A lone proline sits in a loop at this site on a bacterial histidine phosphatase family protein, among charged side chains and near a helical stretch bearing isoleucine, leucine and valine. The binder was a nanobody, numbered sequentially along its chain. All structures and binding changes were calculated from modelled interfaces, and none was measured.

Target sequence: MKTLILVRHAKSSWKDETLSDFDRPLSKRGKKDAPFMGKLLKKNGIKPDLVVASSAIRALETAEVICKEMDFPKEKLIYDKKLYAAGDDDIIRVINSVNDSVENLMIIAHNPGLTDLANMLSDKFIDNIPTAGVVELKFDESWADVRSQCCTFVSFEYPKKYQDK

Starting nanobody: QVQLQESGGGLVQAGGSLRLSCAASGSIDDISRTGWYRQAPGKQRELLASIFSFGFIKYADSVKDRFTISRDNAKNTVYLQINSLKPEDTAVYYCNSLVEVNDDDAALYWGQGTQVTVSS

Here is the predicted structure of the unmutated complex.
């Protein structure tokens, strides 16, 4: 039984016109949401064996914060530029390359590819994964065999679900 | 308002070193990124180094082995150590900071610059 955890990076800032899109940092909201979601994942017993994140700054920063909150060793965190602005097919190719010794994989990436991937992999429809949103999926096959409809939906968590009202 | 003030520039012989400072003052809540840039006469402004909220640092390839960015949060100051200076490093050096205003908004501030002149 393998677990795939899909994370959309936390909210980024648009206000620094001197930066490329790749280098846009987290906003103040993103810097609040990322540690909150990291703590939530730890409380829920999520324990990744491998974390692969887009190397875009907003995803990198999200990954480092979430991993810190989950006590995941920073030296095992992998950045992969192929996840930057990746479509679902590109994310699948990254997943398909993962060694089968990994049981719990976390991917930190971007929309629309991440939402498209979540909808491709299980029968659960998700309209949109919001920033810092997390989708948990399970399957009982090799990472090389991850494909359309191979997963069972487990949960969908996001910051607004827990905001006071 | 926030003000950024660069300092530490000057005239230096080739092979020498300088430490530039970018001191922030004013109504500062949080800074998402500070960057160092330089601009030589007739050239476009060039990004040299960035330091981000959570400590990630990025350098331009042209300077990655000679320049070091660091931060002192207690003083709201970001430093750029510039070593093994060459005549082509002669430029005005600027910092900018992306300062958070609220959860969904931020403002970009620039310093006035500090001149670095490297003699051969």
């Amino acid at each position: 039984m393998k677990t795939l955890i899909l994370v959309r990076h936390a909210k980024s800032s648009w206000k620094d016109e001197t930066l490329s899109d790749f280098d846009r940092p987290l906003s103040k909201r993103g810097k609040k949401d990322a540690p909150f979601m990291g703590k939530l994942l730890k409380k829920n017993g999520i324990k990744p064996d491998l974390v692969v994140a887009s190397s875009a700054i907003r995803a990198l920063e999200t990954a480092e914060v979430i991993c810190k909150e989950m006590d995941f060793p920073k030296e095992k965190l992998i950045y992969d530029k192929k996840l930057y602005a990746a479509g679902d097919d590109d994310i699948i190719r990254v997943i398909n390359s993962v060694n089968d010794s990994v049981e719990n994989l976390m991917i930190i990436a971007h929309n629309p590819g991440l939402t498209d991937l979540a909808n491709m992999l299980s029968d659960k429809f998700i309209d949109n994964i919001p920033t810092a949103g997390v989708v948990e999926l399970k399957f009982d096959e090799s990472w090389a065999d991850v494909r359309s409809q191979c997963c069972t939906f487990v949960s969908f968590e996001y910051p607004k679900k827990y905001q006071d009202k | 308002q926030v003000q950024l003030q660069e300092s530490g520039g000057g005239l230096v012989q080739a092979g020498g070193s300088l430490r530039l400072s970018c001191a922030a003052s004013g109504s500062i809540d949080d800074i998402s990124r500070t960057g160092w840039y330089r601009q030589a006469p007739g050239k476009q402004r060039e990004l040299l180094a960035s330091i981000f909220s959570f400590g990630f640092i990025k350098y331009a390839d042209s300077v990655k082995d000679r320049f070091t960015i660091s931060r002192d949060n207690a003083k709201n100051t970001v430093y750029l150590q510039i070593n093994s200076l060459k005549p082509e490093d002669t430029a005005v050096y600027y910092c900018n900071s992306l300062v958070e205003v609220n959860d969904d908004d931020a403002a970009l501030y620039w310093g006035q610059g500090t001149q670095v002149t490297v003699s051969s």

In the starting model, the binder's CDR2 laid Phe52, Phe54 and Phe56 against the target's Pro25 and its helical surface from Ile57 to Val65. Aspartates in CDR1 and CDR3 paired with target lysines and Arg29, while framework Tyr37 and Trp110 met target Thr18. Every substitution below was in the binder, and each variant was compared with the baseline, the best design up to that point.

## Variant 1: Ser53Lys

Ser53Lys in CDR2 gave a predicted loss. The serine had rested against target Lys31 and hydrogen-bonded to it, whereas the variant could not be docked with confidence. A long, positive side chain beside another lysine probably brought both crowding and repulsion.

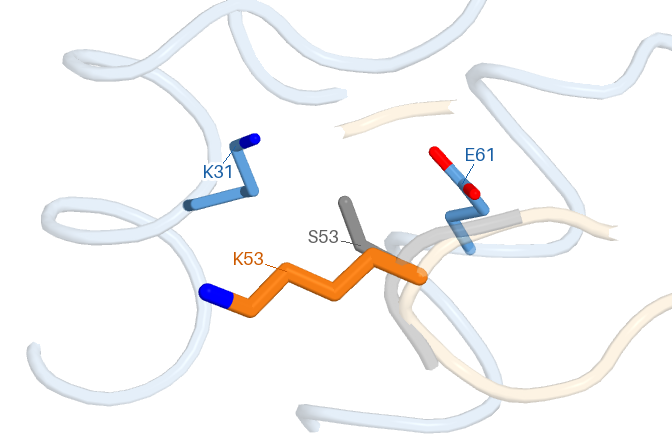
Ser53Lys near target Lys31 and Glu61, with the old side chain gray, the new one orange and target residues blue. The close-ups each come from a single predicted structure, whose polar contacts are dashed; only those that persist from model to model count as bonds in the text.

## Variant 2: Phe56Thr/Asp105Asn

Phe56Thr/Asp105Asn left predicted binding about level, and the baseline stayed. In CDR2, Phe56 had covered target Ile57 and Leu60; threonine reached only Leu60, while binder Lys58 moved against Ile57. In CDR3, Asn105 replaced the salt bridge to target Lys15 with a hydrogen bond, and binder Asp103 lost its bridge to Arg29. Neither the ring at 56 nor the charge at 105 appeared indispensable.

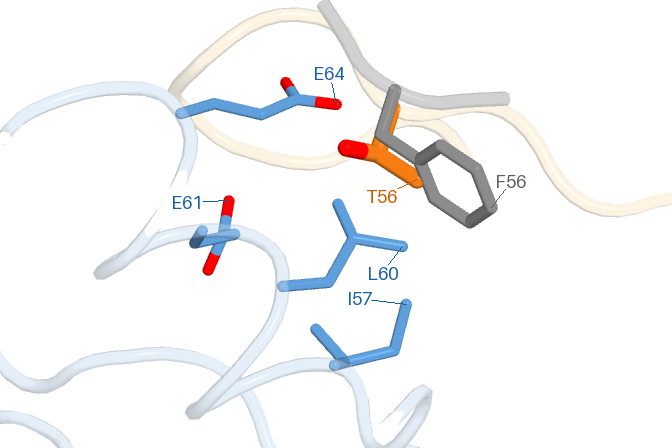
Phe56Thr with target Ile57, Leu60, Glu61 and Glu64.

## Variant 3: Asp29Ser/Leu98Phe

A predicted loss followed Asp29Ser/Leu98Phe. Asp29 in CDR1 had formed a salt bridge with target Lys28, and Leu98 in CDR3 had lain against target Lys15 and Asp16. No reliable binding arrangement emerged. The missing charge, the bulkier ring or both could have been responsible.

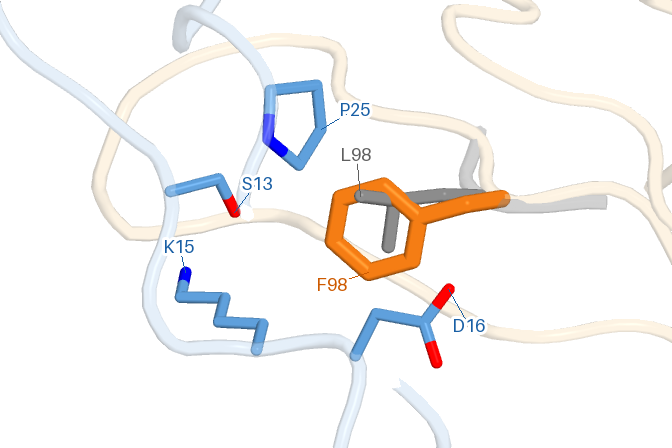
Leu98Phe with target Ser13, Lys15, Asp16 and Pro25.

## Variant 4: Phe54Trp/Phe56Thr

Phe54Trp/Phe56Thr registered a predicted loss. The original CDR2 rings had covered target Lys31, Glu61 and Val65 from position 54, and Ile57 and Leu60 from position 56. The variant's placement was uncertain. Because Thr56 had been tolerated in variant 2, suspicion fell on the size of tryptophan, although it was not tested alone.

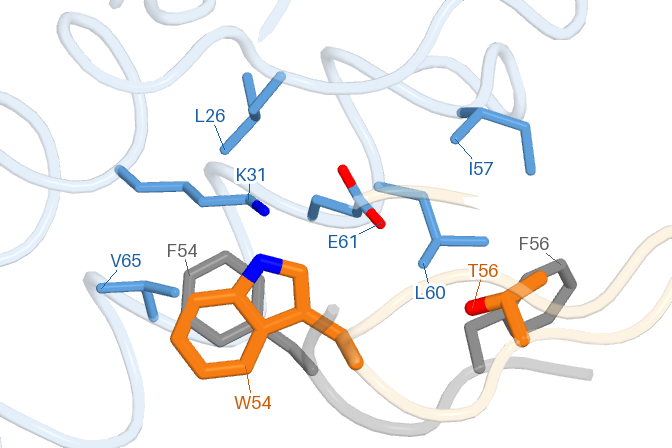
Phe54Trp/Phe56Thr with target Leu26, Lys31, Ile57, Leu60, Glu61 and Val65.

## Variant 5: Asn96Glu/Asp105Thr

For Asn96Glu/Asp105Thr, both in CDR3, the result was a predicted loss. Asn96 had only grazed target Asp16 and Thr18, while Asp105 had paired with target Lys15. The model found no dependable complex. Glutamate may have been repelled by Asp16, and threonine could not keep the salt bridge, though variant 2 had managed without it.

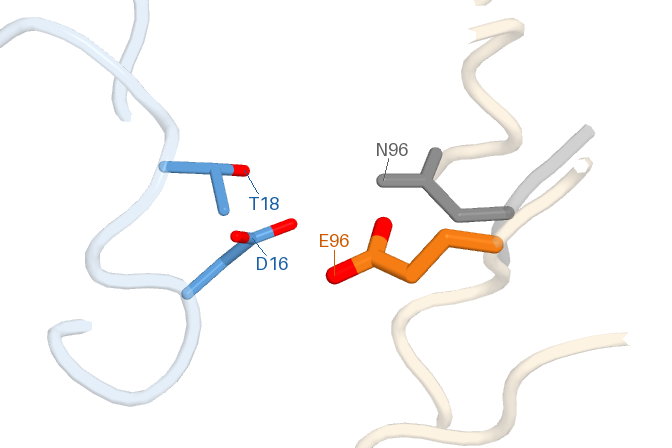
Asn96Glu with target Asp16 and Thr18.

## Variant 6: Phe54Tyr/Lys58Arg

Phe54Tyr/Lys58Arg in CDR2 produced a large predicted gain and became the baseline. Tyr54 kept the ring's contact with target Glu61 and Val65, and here touched Glu64 in place of Lys31. Arg58 retained lysine's salt bridge to target Asp23, added packing against Phe22 and Ile57, and hydrogen-bonded to the Ser55 backbone. Binder Phe56 also reached Glu61 and Glu64, while CDR1 gave up polar contacts from Asp29 and Ser32.

Arginine's broad, flat tip can pack and donate hydrogen bonds at once, and tyrosine's hydroxyl plausibly suited the charged surroundings. Their separate contributions remained unknown.

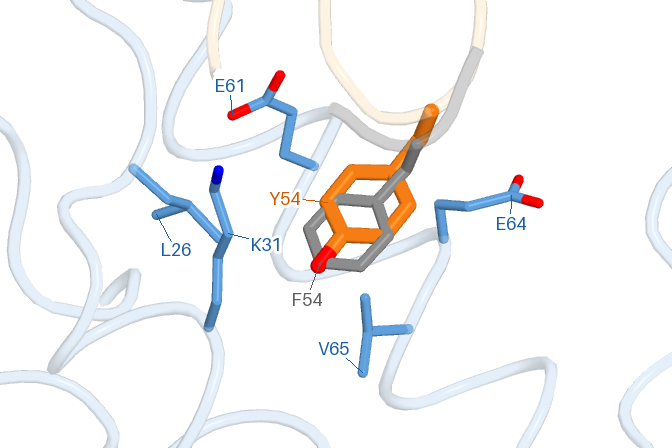
Phe54Tyr with target Leu26, Lys31, Glu61, Glu64 and Val65.

## Variant 7: Phe52Asn

Phe52Asn in CDR2 brought a large predicted loss. The phenylalanine had nestled against target Asp23, Pro25 and Ile57, and with asparagine there was no convincing docked structure. Aromatic rings pack well on proline, so a small polar amide probably left a central nonpolar patch uncovered.

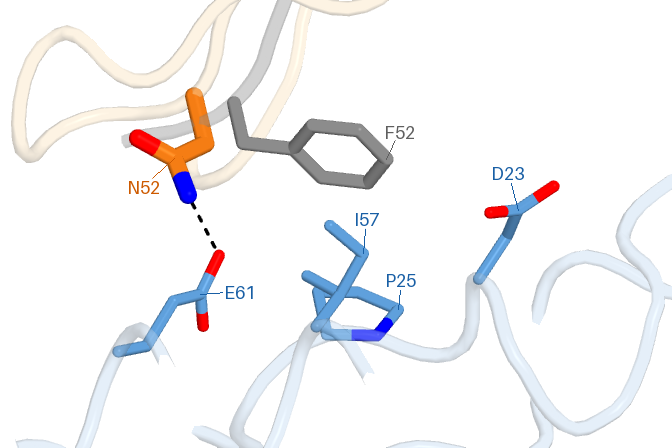
Phe52Asn with target Asp23, Pro25, Ile57 and Glu61.

## Variant 8: Tyr54His/Leu98Ile

With Tyr54His/Leu98Ile, the model returned a large predicted loss. His54 still touched target Glu61 and Val65, exchanged Glu64 for Lys31 and even hydrogen-bonded to Glu61. Ile98 kept target Asp16 and Pro25 but no longer reached Lys15. Binder Asn96 and Ala106 gained hydrogen bonds, while the Ser53 bond to Lys31 and the Asp105 bridge to Lys15 disappeared. The smaller ring or the earlier branching of isoleucine may have fitted poorly despite the new bonds.

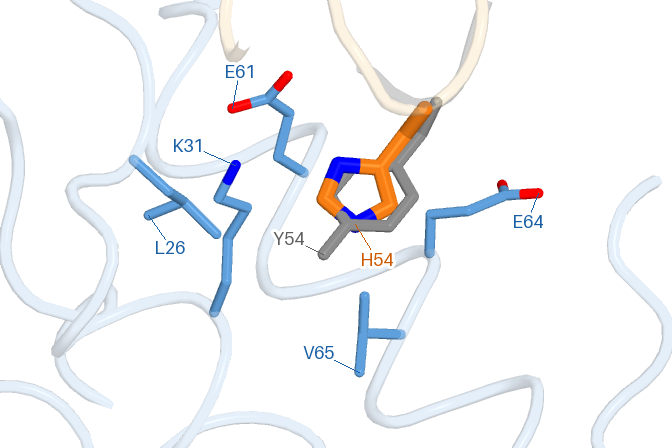
Tyr54His with target Leu26, Lys31, Glu61, Glu64 and Val65.

## Variant 9: Ser32Asn/Glu100Leu

Ser32Asn/Glu100Leu made little predicted difference and was not adopted. In CDR1, Ser32 had only brushed the target in this baseline, whereas Asn32 hydrogen-bonded to target Lys31 and the Leu26 backbone. In CDR3, Leu100 stayed against target Lys28 but lost glutamate's backbone hydrogen bond there and its contact with Ser27. Binder Leu98 also left Pro25. These changes may have cancelled, or each may have mattered little.

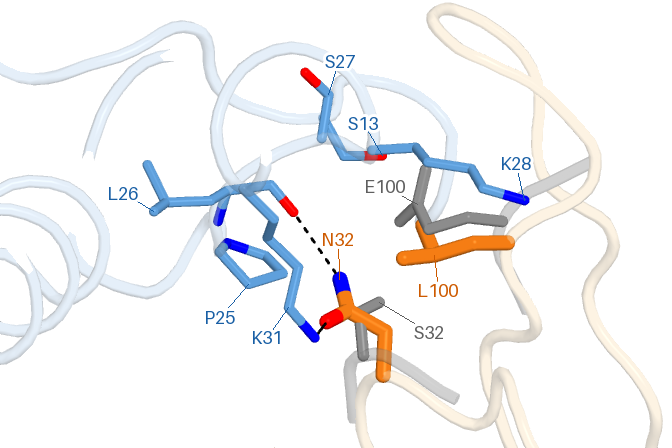
Ser32Asn/Glu100Leu with target Ser13, Pro25, Leu26, Ser27, Lys28 and Lys31.

## Variant 10: Phe56Ile/Glu100Ala

Phe56Ile/Glu100Ala yielded a predicted gain, and both substitutions entered the baseline. Ile56 held target Leu60, Glu61 and Glu64, dropping only the ring's contact with Tyr79. Ala100 touched target Lys28 without glutamate's backbone hydrogen bond or Ser27 contact. Binder Leu98 left Pro25, but Asp29 recovered its bridge to Lys28, and Ser32 again met Pro25 and bonded to the Leu26 backbone. Smaller side chains may have let CDR1 settle closer, though neither substitution could be credited alone.

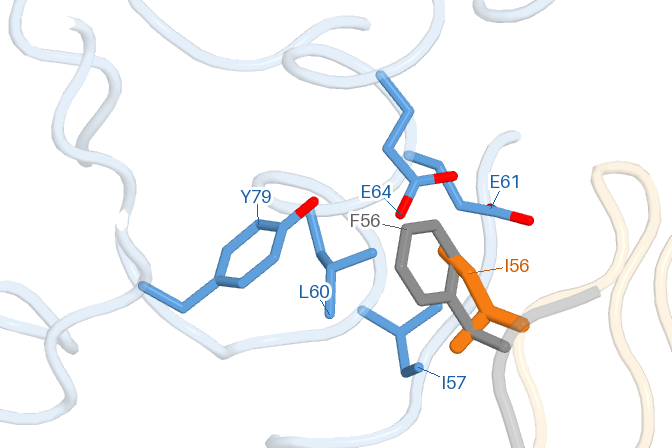
Phe56Ile with target Ile57, Leu60, Glu61, Glu64 and Tyr79.

## Variant 11: Tyr54Phe/Ala100Glu

Tyr54Phe/Ala100Glu, which restored two starting residues, led to a large predicted loss. Phe54 touched target Lys31, Glu61 and Val65, just as tyrosine did in this baseline, and Glu100 regained its bond to the target's Lys28 backbone. Binder Asp104 gained a bridge to Lys11, while Ser32 lost its Leu26 bond and Ser53 its packing on Lys31. These modest shifts did not explain so large a drop.

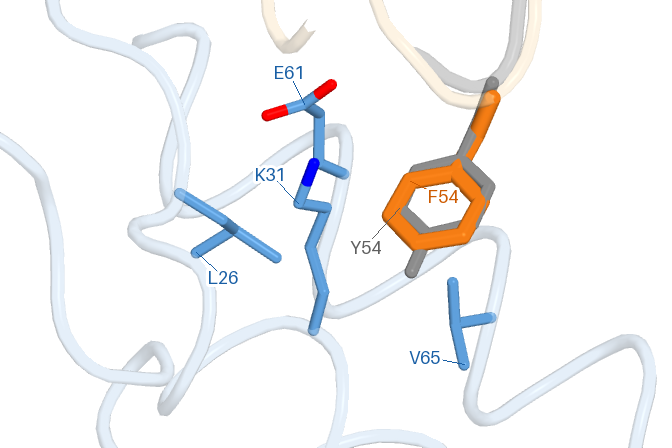
Tyr54Phe with target Leu26, Lys31, Glu61 and Val65.

## Variant 12: Tyr54Phe/Ile56Phe

Tyr54Phe/Ile56Phe showed a large predicted loss. Phe54 slid away from target Lys31 and Val65 toward Ile57, Leu60 and Glu64, keeping Glu61. Phe56 met Ile57 and Leu60 but lacked isoleucine's contacts with the glutamates. In CDR1, Asp30 switched from target Lys31 to Lys28, Asp29 lost its bridge and Ser32 left Pro25. Tyr54Phe was shared with variant 11, suggesting that the hydroxyl helped, although it was never removed in isolation.

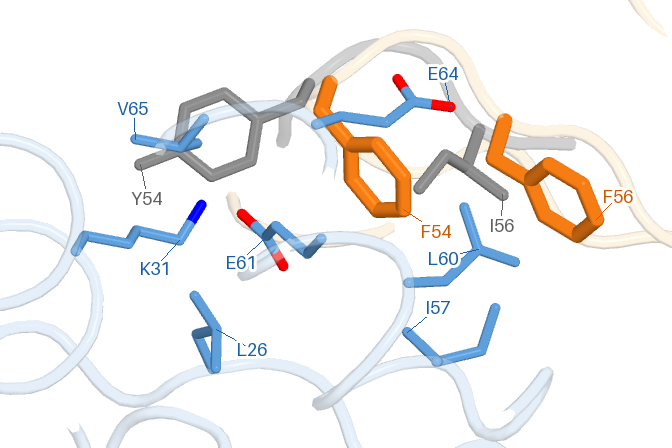
Tyr54Phe/Ile56Phe with target Leu26, Lys31, Ile57, Leu60, Glu61, Glu64 and Val65.

## Variant 13: Asn102Trp

Asn102Trp in CDR3 came out as a large predicted loss. Both side chains merely skimmed target Lys28. Elsewhere, binder Asp30 replaced Asp29 as that lysine's partner, Ser32 and Ser53 lost hydrogen bonds, and Ile56 and Leu98 gained some packing. The local contacts offered no explanation; a bulky, largely exposed ring may have disturbed the loop.

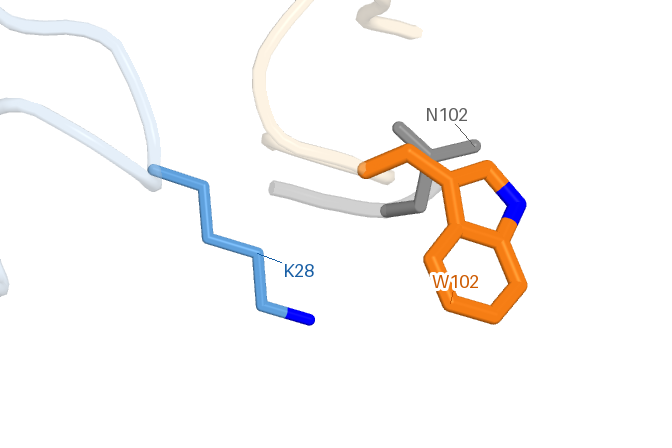
Asn102Trp with target Lys28.

## Variant 14: Arg33Val

Arg33Val in CDR1 delivered a predicted gain and was carried into the baseline. Arginine had formed a salt bridge with target Asp16 and leaned on Leu19. Valine gave up the bridge, kept Leu19 and added Pro25, while binder Asp104 picked up a bridge to target Lys11. A compact nonpolar side chain apparently suited the leucine and proline better than a long, flexible charged one.

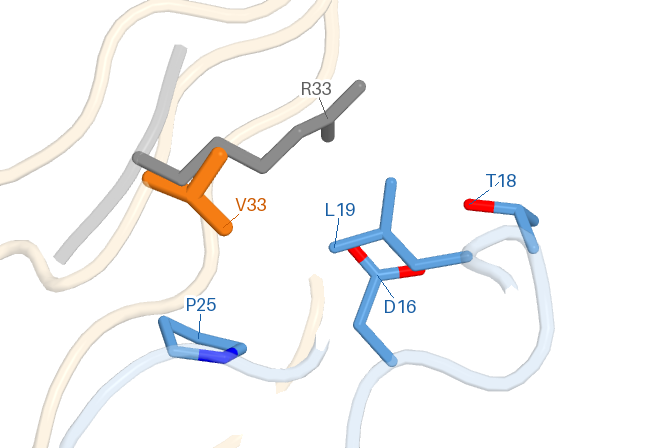
Arg33Val with target Asp16, Thr18, Leu19 and Pro25.

## Variant 15: Ser32Gly/Ile56Phe

The outcome for Ser32Gly/Ile56Phe was a large predicted loss. Ser32 had touched target Pro25 and bonded to the Leu26 backbone, and Ile56 had spanned target Ile57, Leu60, Glu61 and Glu64. The variant had no trustworthy placement. Glycine removed the hydroxyl and may have loosened CDR1. Phenylalanine at 56 had served in earlier baselines, so its share of the loss was unclear.

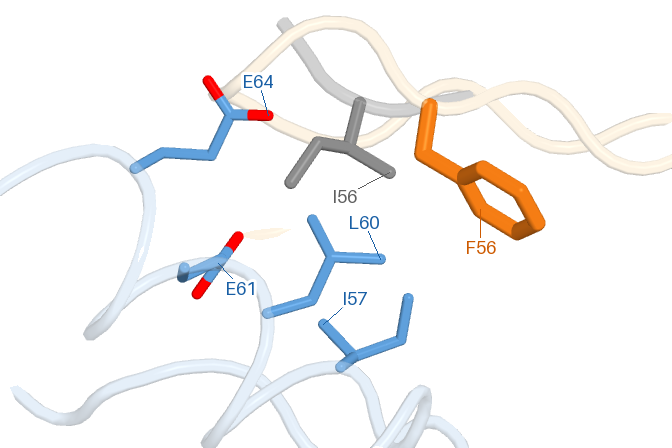
Ile56Phe with target Ile57, Leu60, Glu61 and Glu64.

## Variant 16: Ser50Arg/Tyr54His

Ser50Arg/Tyr54His in CDR2 resulted in a large predicted loss. Ser50 had lain just within reach of target Leu19, and Tyr54 had covered Lys31, Glu61 and Val65. The nanobody now bound in a different orientation, with Arg50 bridging to target Asp116 and His54 making no consistent contact. Histidine had left the orientation intact in variant 8, so arginine may have been too large for the original arrangement.

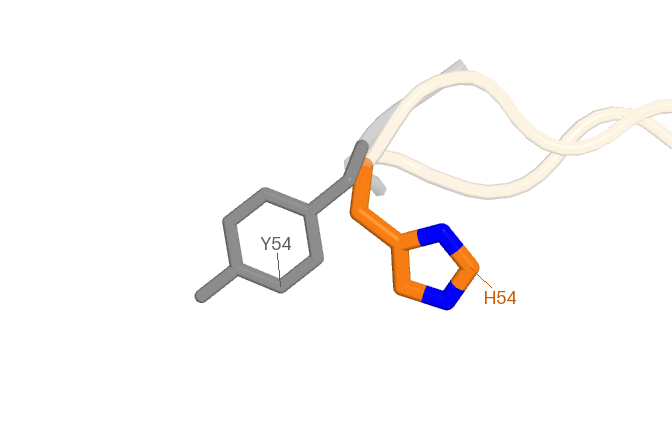
Tyr54His with the old binder overlaid on the new pose, where no target residue is close enough to be drawn.

## The resulting design

The best design was variant 14, carrying Arg33Val/Phe54Tyr/Phe56Ile/Lys58Arg/Glu100Ala. It had a confidently modelled interface and a large predicted gain over the start.

Final nanobody: QVQLQESGGGLVQAGGSLRLSCAASGSIDDISVTGWYRQAPGKQRELLASIFSYGIIRYADSVKDRFTISRDNAKNTVYLQINSLKPEDTAVYYCNSLVAVNDDDAALYWGQGTQVTVSS

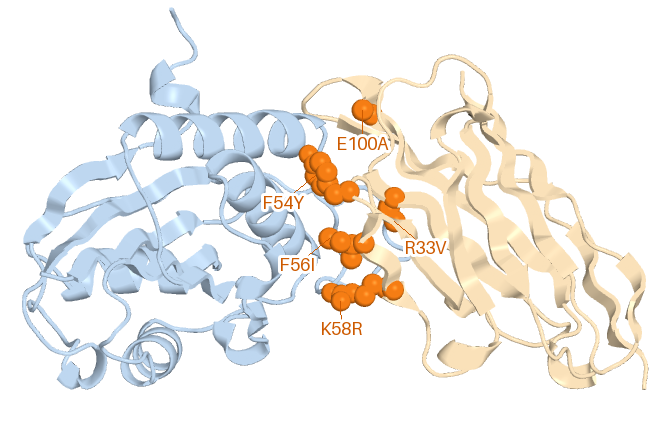
The whole final complex, with the target pale blue, the binder pale orange and side chains that differ from the start as orange spheres.

## What the target favored

The predictions favored nonpolar cover around target Pro25, with an aromatic ring at binder position 52 and a compact valine at 33, each supported by a single substitution. Along the helix they favored Tyr54 over Glu61 and Val65, Ile56 over Ile57 and Leu60, and Arg58 reaching Asp23 and the Ser55 backbone, together with a small Ala100 beside Lys28. These latter preferences rested on paired substitutions.

Around that core, the best model kept small hydrogen-bonding serines at binder positions 32 and 53, leucine at 98, and aspartates at 29, 30 and 103 to 105 facing the target's lysines and Arg29. The predictions argued against lysine at 53, asparagine at 52 and tryptophan at 102, and less directly against arginine at 50 or replacing Tyr54 with phenylalanine or histidine. An added hydrogen bond or salt bridge did not reliably bring a predicted gain, and side chains that fitted the surface appeared to matter more.